Ranking antibody variants against a bacterial TfoX/Sxy family protein

The target, a TfoX/Sxy family protein: MTTSSFVEFILDQLDGLPDVVSKRMFGGHGLYAGGVFIGIFADGLLYLKTDTTTRQPYIEAGMGPFQFQEKTLKNYYQVPVDVLEDTDTLKSWAQQSIKVAQAG

The starting antibody Fv: VH: QVQLVQSGAEVKKPGASVKVSCKAFGYTLTNDLIHWVRQAPGQGLEWVGWINIKSGYTRYAQKFQGRVTMTRDTSISTAYMELSRLRSDDTAVYYCARQNLTVYAHLKFYWGQGTMVTVSS VL: DIQMTQSPSSVSASVGDRVTIACQASQSISKNLNWYQQRPGKAPQLLIYKASNLESGVPSRFSGSGSGTDFTLTINSLQPEDFATYYCQQFRRGALTFGGGTKLEIK

Antibody residues are marked heavy or light and numbered sequentially along each chain; unmarked residues belong to the target. All structures and binding outcomes here are computational estimates, and none has been measured.

At the start, the heavy chain covers the target's helix and loop from I59 to Q67, reaches strand residues Y77 and Q78, and sets heavy Y104 among M1, F6, F9, V81 and L84. The light chain faces the acidic D82, E85 and D86. Each trial mutates the parent sequence, the best design so far.

Problem 1. What does heavy Y57W, a larger aromatic in CDR-H2, do to binding?

Solution. It is predicted to weaken binding greatly. The tyrosine rests against I59 and hydrogen bonds to Y77, while the variant has no reliable modelled pose. Tryptophan probably cannot reproduce that pairing of ring and hydroxyl.

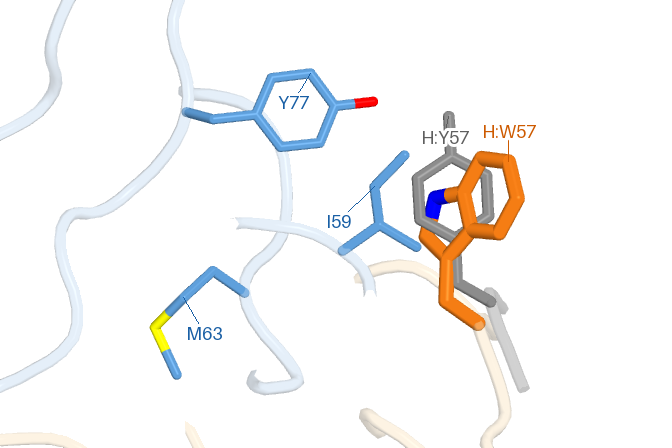
Heavy Y57W with I59, M63 and Y77, showing the old side chain in gray, the new in orange and target residues in blue. Here and below, any dashes link polar atoms that lie close in one sampled model; only those that persist from model to model count as bonds in the text.

Problem 2. How does heavy L33P fare in CDR-H1?

Solution. The mutation is predicted to be very harmful. Leucine lies against G62, and with proline the complex cannot be placed confidently. Proline's constrained backbone and missing amide hydrogen may distort this region.

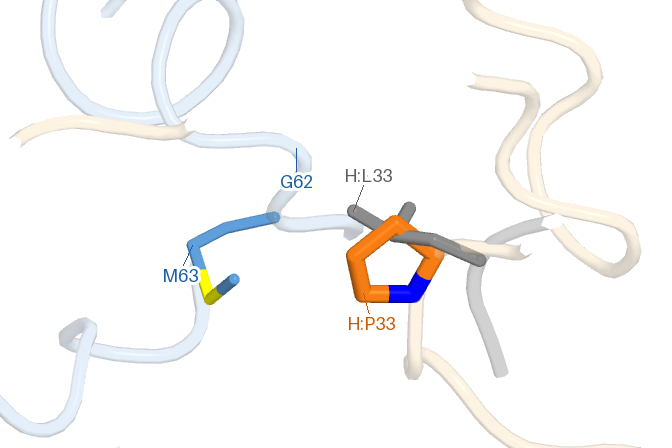
Heavy L33P beside G62 and M63.

Problem 3. What follows from heavy S55E, which adds an acid to CDR-H2?

Solution. Binding is predicted to strengthen greatly, and this becomes the parent sequence. Serine only grazes P65, whereas glutamate packs against it, suggesting that reach matters. Elsewhere, heavy W50 gains contact with E60, and hydrogen bonds form from heavy K54 to Q67 and from heavy H106 to the V81 backbone.

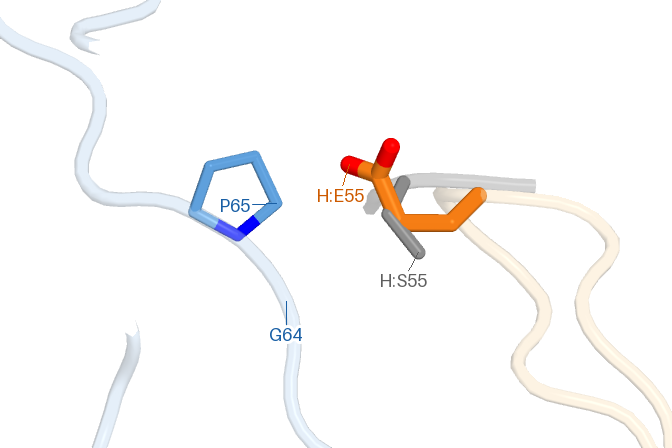
Heavy S55E beside G64 and P65.

Problem 4. What if light R93E reverses a charge in CDR-L3?

Solution. This is predicted to weaken binding sharply. Arginine forms salt bridges with D82 and D86, packs against D82 and V83, and hydrogen bonds to T89. Glutamate keeps only the backbone hydrogen bond to D82, and the nearby acids probably repel it.

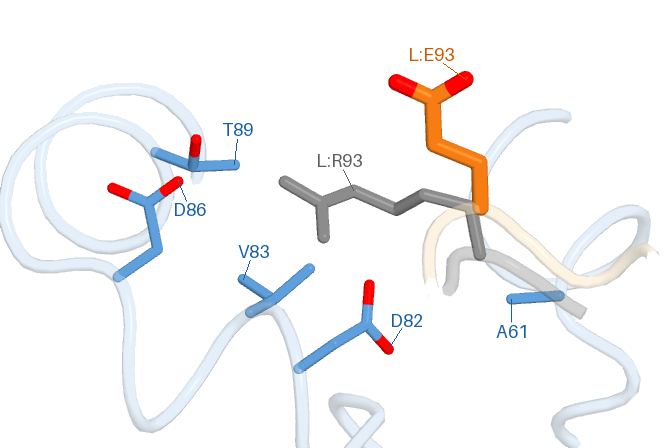
Light R93E with D82, V83, D86 and T89.

Problem 5. How does heavy Y57L + heavy R59K + heavy L101D, spanning CDR-H2 and CDR-H3, compare?

Solution. The combination is predicted to be very harmful, and no dependable pose emerges. Besides removing the tyrosine, it replaces heavy R59, which hydrogen bonds to the E60 backbone, and puts a charge where heavy L101 meets the hydrophobic M63. No single mutation can be blamed.

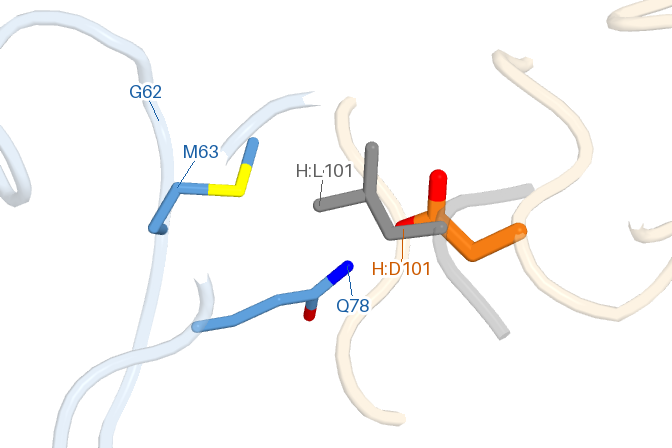
Heavy L101D, laid onto the parent sequence's pose, with G62, M63 and Q78.

Problem 6. What is the effect of light K50H in CDR-L2?

Solution. Predicted binding weakens greatly. Lysine's salt bridge with E85 gives way to a glancing contact, plausibly because histidine is shorter and mostly uncharged. The hydrogen bonds from heavy H106 to V81 and light R93 to T89 also disappear.

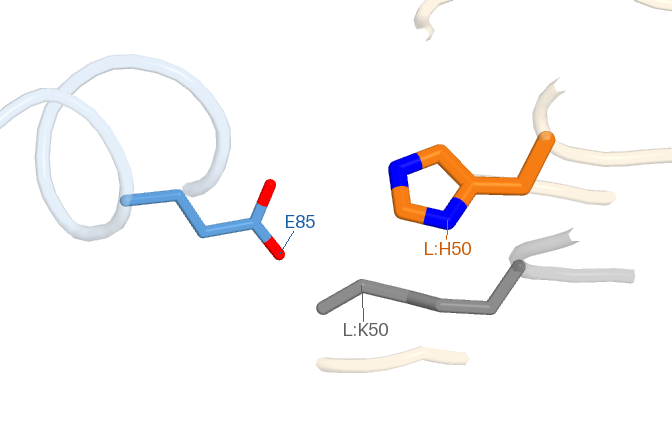
Light K50H beside E85.

Problem 7. Does it matter if heavy N52T swaps one polar residue for another in CDR-H2?

Solution. Yes, it is predicted to be very harmful. Asparagine hydrogen bonds to the G62 backbone, and the shorter, branched threonine may miss that partner. The variant's pose is too uncertain to confirm this.

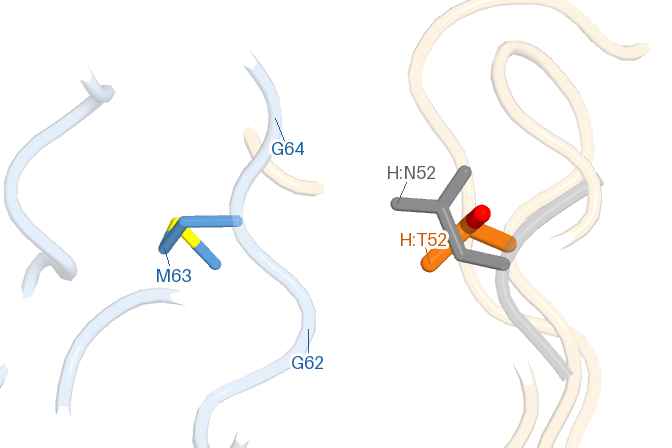
Heavy N52T with G62, M63 and G64.

Problem 8. What comes of heavy N52S + heavy Y57G + light F91R, in CDR-H2 and CDR-L3?

Solution. Together they are predicted to weaken binding severely, leaving no trustworthy pose. The side chains that bond to G62 and Y77 are both replaced, while light F91 has no steady target contact to lose. Their individual effects cannot be separated.

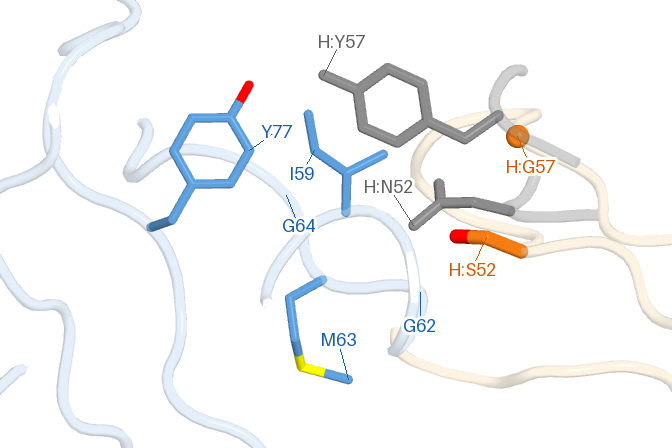
Heavy Y57G + heavy N52S with I59, G62 and Y77.

Problem 9. How does heavy Y57N, with its small amide, perform?

Solution. It is predicted to be very harmful, again with an unresolved pose. Asparagine can hydrogen bond but probably lacks the reach and surface to engage both Y77 and I59. Taken with the tryptophan result, this suggests a specific fit for tyrosine.

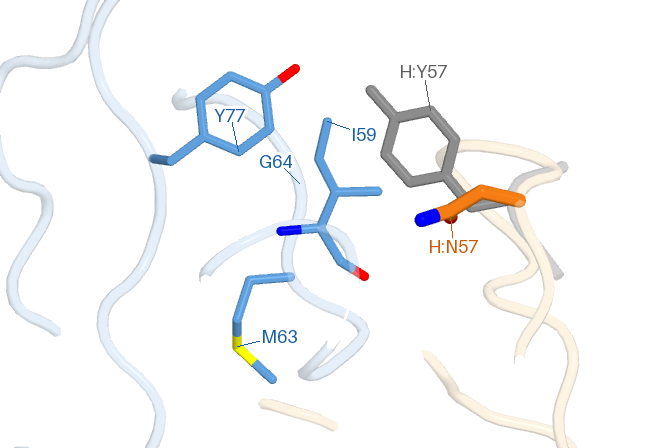
Heavy Y57N, laid onto the parent sequence's pose, with I59 and Y77.

Problem 10. What happens with the neutral, polar light R93Q?

Solution. Binding is predicted to weaken. Glutamine retains the backbone bond to D82 but loses arginine's other contacts, although light R92 takes over bonding to T89. The penalty is smaller than glutamate's, perhaps because there is no charge repulsion.

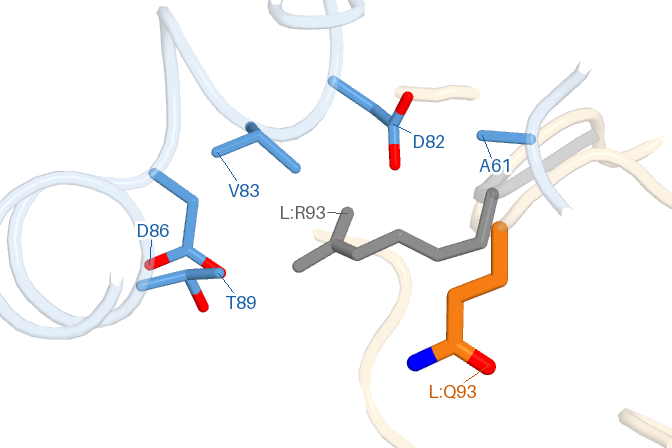
Light R93Q with D82, D86 and T89.

Problem 11. Where does light R93D, a short acid, rank?

Solution. It is predicted to weaken binding greatly. Aspartate holds no steady target contact, even through its backbone, and heavy W50 loses its packing against E60. Repulsion from D82 and D86 is a likely cause.

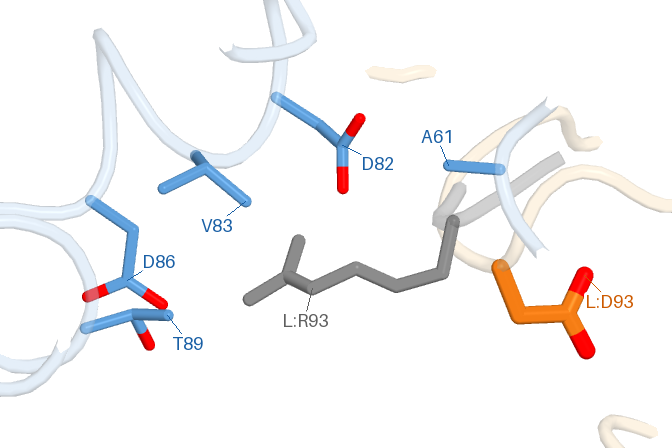
Light R93D with D82, V83 and D86.

Problem 12. Where does light R93L, a hydrophobic replacement, rank?

Solution. It is predicted to strengthen binding and joins heavy S55E in the parent sequence. Leucine gives up the salt bridges, keeps the backbone bond to D82 and packs against the target's W93. That hydrophobic contact, which the polar replacements lack, may outweigh the lost charge. Heavy Y104 also gains contacts with V81, L84 and E85, though those with V81 and E85 appear with glutamine and aspartate too.

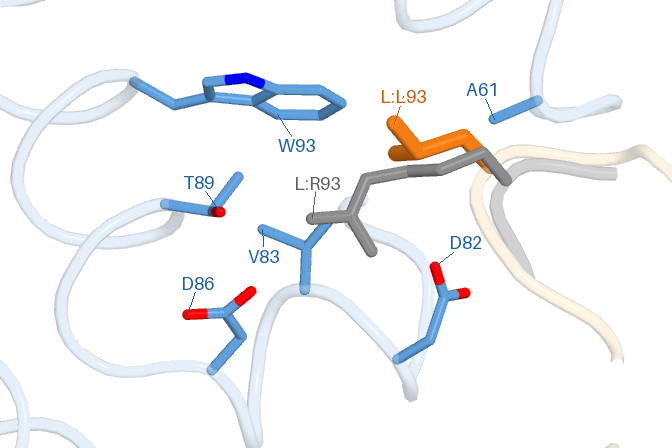
Light R93L with the target's D82, D86 and W93.

Problem 13. What does light G94T do at the next position in CDR-L3?

Solution. The mutation is predicted to be very harmful. Glycine just brushes E60 and A61, whereas threonine packs against A61 and hydrogen bonds to its backbone. However, light L93 trades its packing against the target's W93 for D82. The added side chain may shift the loop at a cost the new contacts cannot repay.

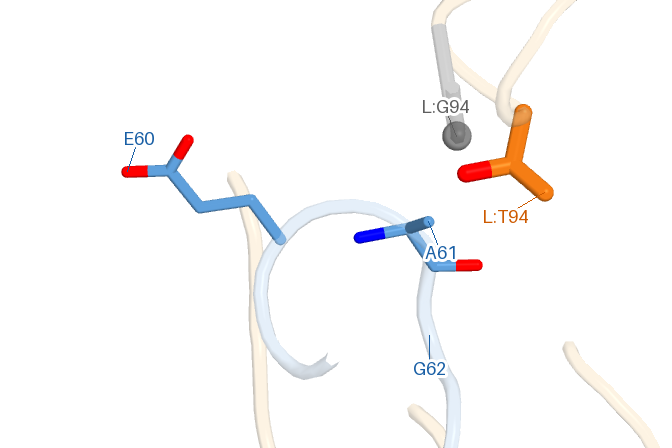
Light G94T with E60, A61 and G62.

Problem 14. How does heavy V103G + heavy A105R + heavy L107P, all in CDR-H3, compare?

Solution. The set is predicted to be helpful, and all three enter the parent sequence. Heavy G103 skims D43, G44 and L45, where valine skims only L45. Heavy R105 gains a faint contact with V81, while heavy positions 106 and 107 stop packing there. Heavy Y104 gains contact with M1 and a backbone-to-backbone hydrogen bond with G44. A reshaped loop may seat it better, but no one mutation can take the credit.

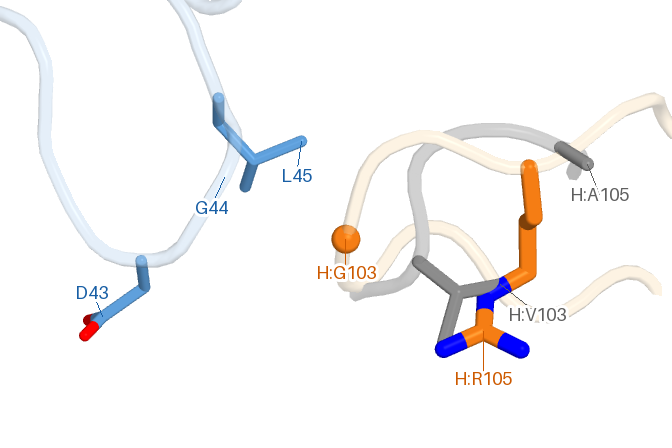
Heavy V103G + heavy A105R with D43, G44 and L45.

Problem 15. What if heavy Y104F removes a hydroxyl from CDR-H3?

Solution. This is predicted to be harmless but no improvement, so tyrosine stays. Phenylalanine preserves the packing against M1, F6, F9, V81, L84 and E85 and the backbone bond with G44. Only the hydrogen bond to E85 goes, so it appears to contribute little.

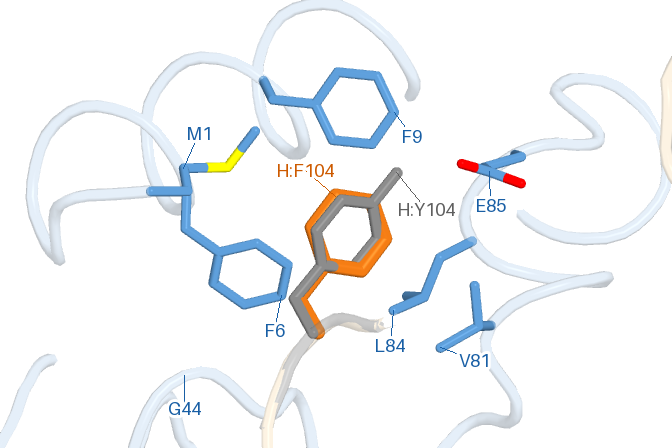
Heavy Y104F with M1, F6, F9, V81, L84 and E85.

Problem 16. And what if heavy Y104N puts an amide there?

Solution. Binding is predicted to weaken. Asparagine hydrogen bonds to the G44 backbone but loses the ring's packing, and heavy N31 loses its bond to Q78. Set beside phenylalanine, this points to the ring as the useful part.

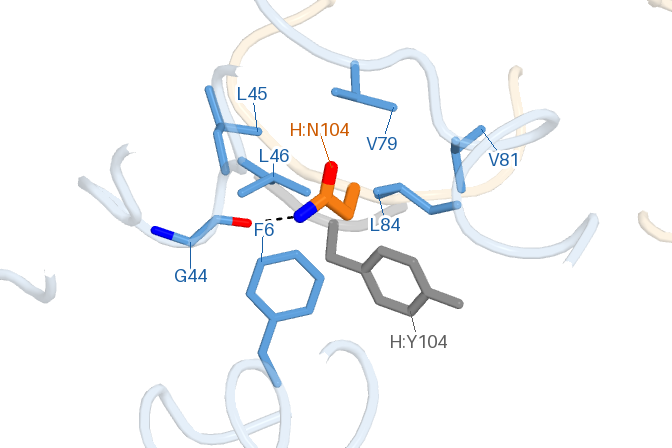
Heavy Y104N with F6, G44, V81 and L84.

Problem 17. How does heavy W50N fare in CDR-H2?

Solution. It is predicted to be harmful. Tryptophan covers E60 and G62, while asparagine makes no lasting target contact, presumably being too small. New packing between heavy Y57 and M63 does not make up the difference.

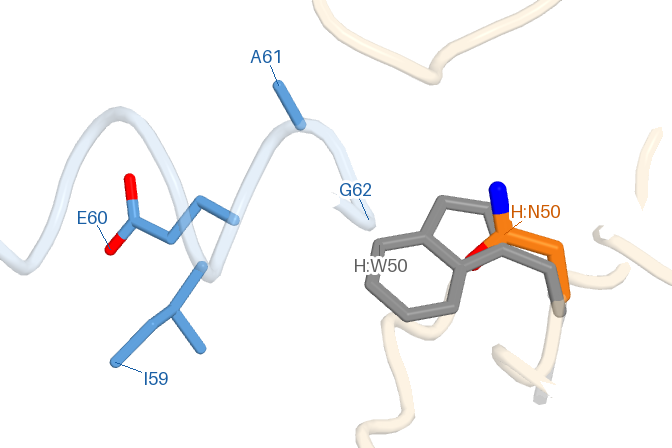
Heavy W50N with E60, A61 and G62.

Problem 18. What follows from heavy G103I in CDR-H3?

Solution. It is predicted to weaken binding. Isoleucine grazes only L45, and although heavy P107 gains contact with V81, heavy Y104 loses M1, F9 and its backbone bond with G44. This suggests that glycine lets the neighbouring ring settle into place.

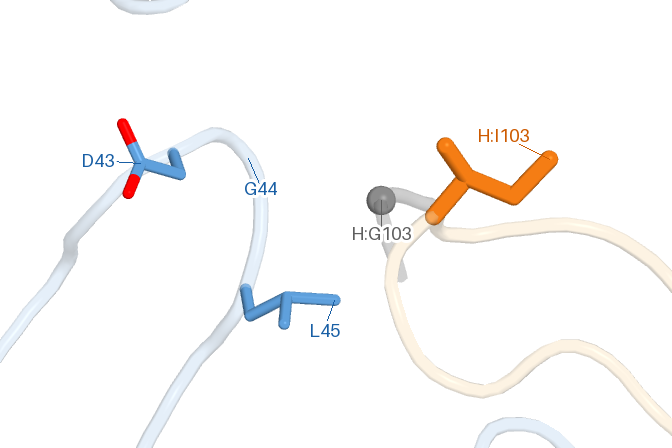
Heavy G103I with D43, G44 and L45.

The best design of the series carries heavy S55E + heavy V103G + heavy A105R + heavy L107P + light R93L. Its interface is modelled confidently, and it is predicted to bind far better than the start.

Its sequence: VH: QVQLVQSGAEVKKPGASVKVSCKAFGYTLTNDLIHWVRQAPGQGLEWVGWINIKEGYTRYAQKFQGRVTMTRDTSISTAYMELSRLRSDDTAVYYCARQNLTGYRHPKFYWGQGTMVTVSS VL: DIQMTQSPSSVSASVGDRVTIACQASQSISKNLNWYQQRPGKAPQLLIYKASNLESGVPSRFSGSGSGTDFTLTINSLQPEDFATYYCQQFRLGALTFGGGTKLEIK

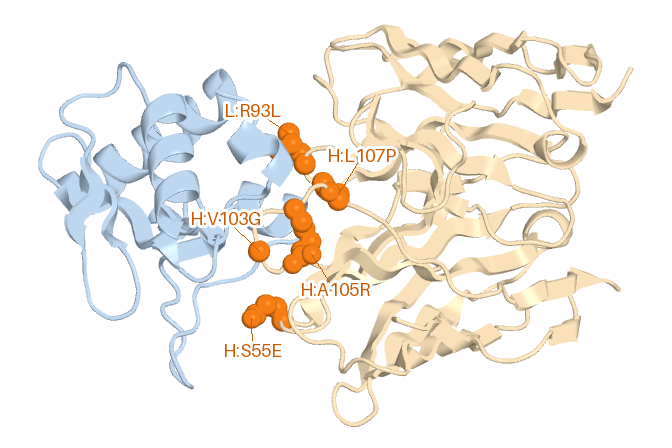
The whole final complex, with the target pale blue, the binder pale orange and side chains that differ from the start as orange spheres.

What, then, does this target want? Around I59 to Q67, the predictions favor tyrosine at heavy 57 to span I59 and Y77, asparagine at heavy 52 for the G62 backbone, tryptophan at heavy 50 and leucine at heavy 33 for packing, and glutamate at heavy 55 to reach P65. At the hydrophobic patch around F6 and F9, they favor tyrosine or phenylalanine at heavy 104, with glycine before it. On the acidic side, they favor lysine at light 50 for E85, leucine at light 93 for the target's W93, and glycine at light 94.

The predictions argue against acids or glutamine at light 93, proline at heavy 33, added bulk at either glycine, and small polar residues in place of the aromatic rings at heavy 50, 57 and 104.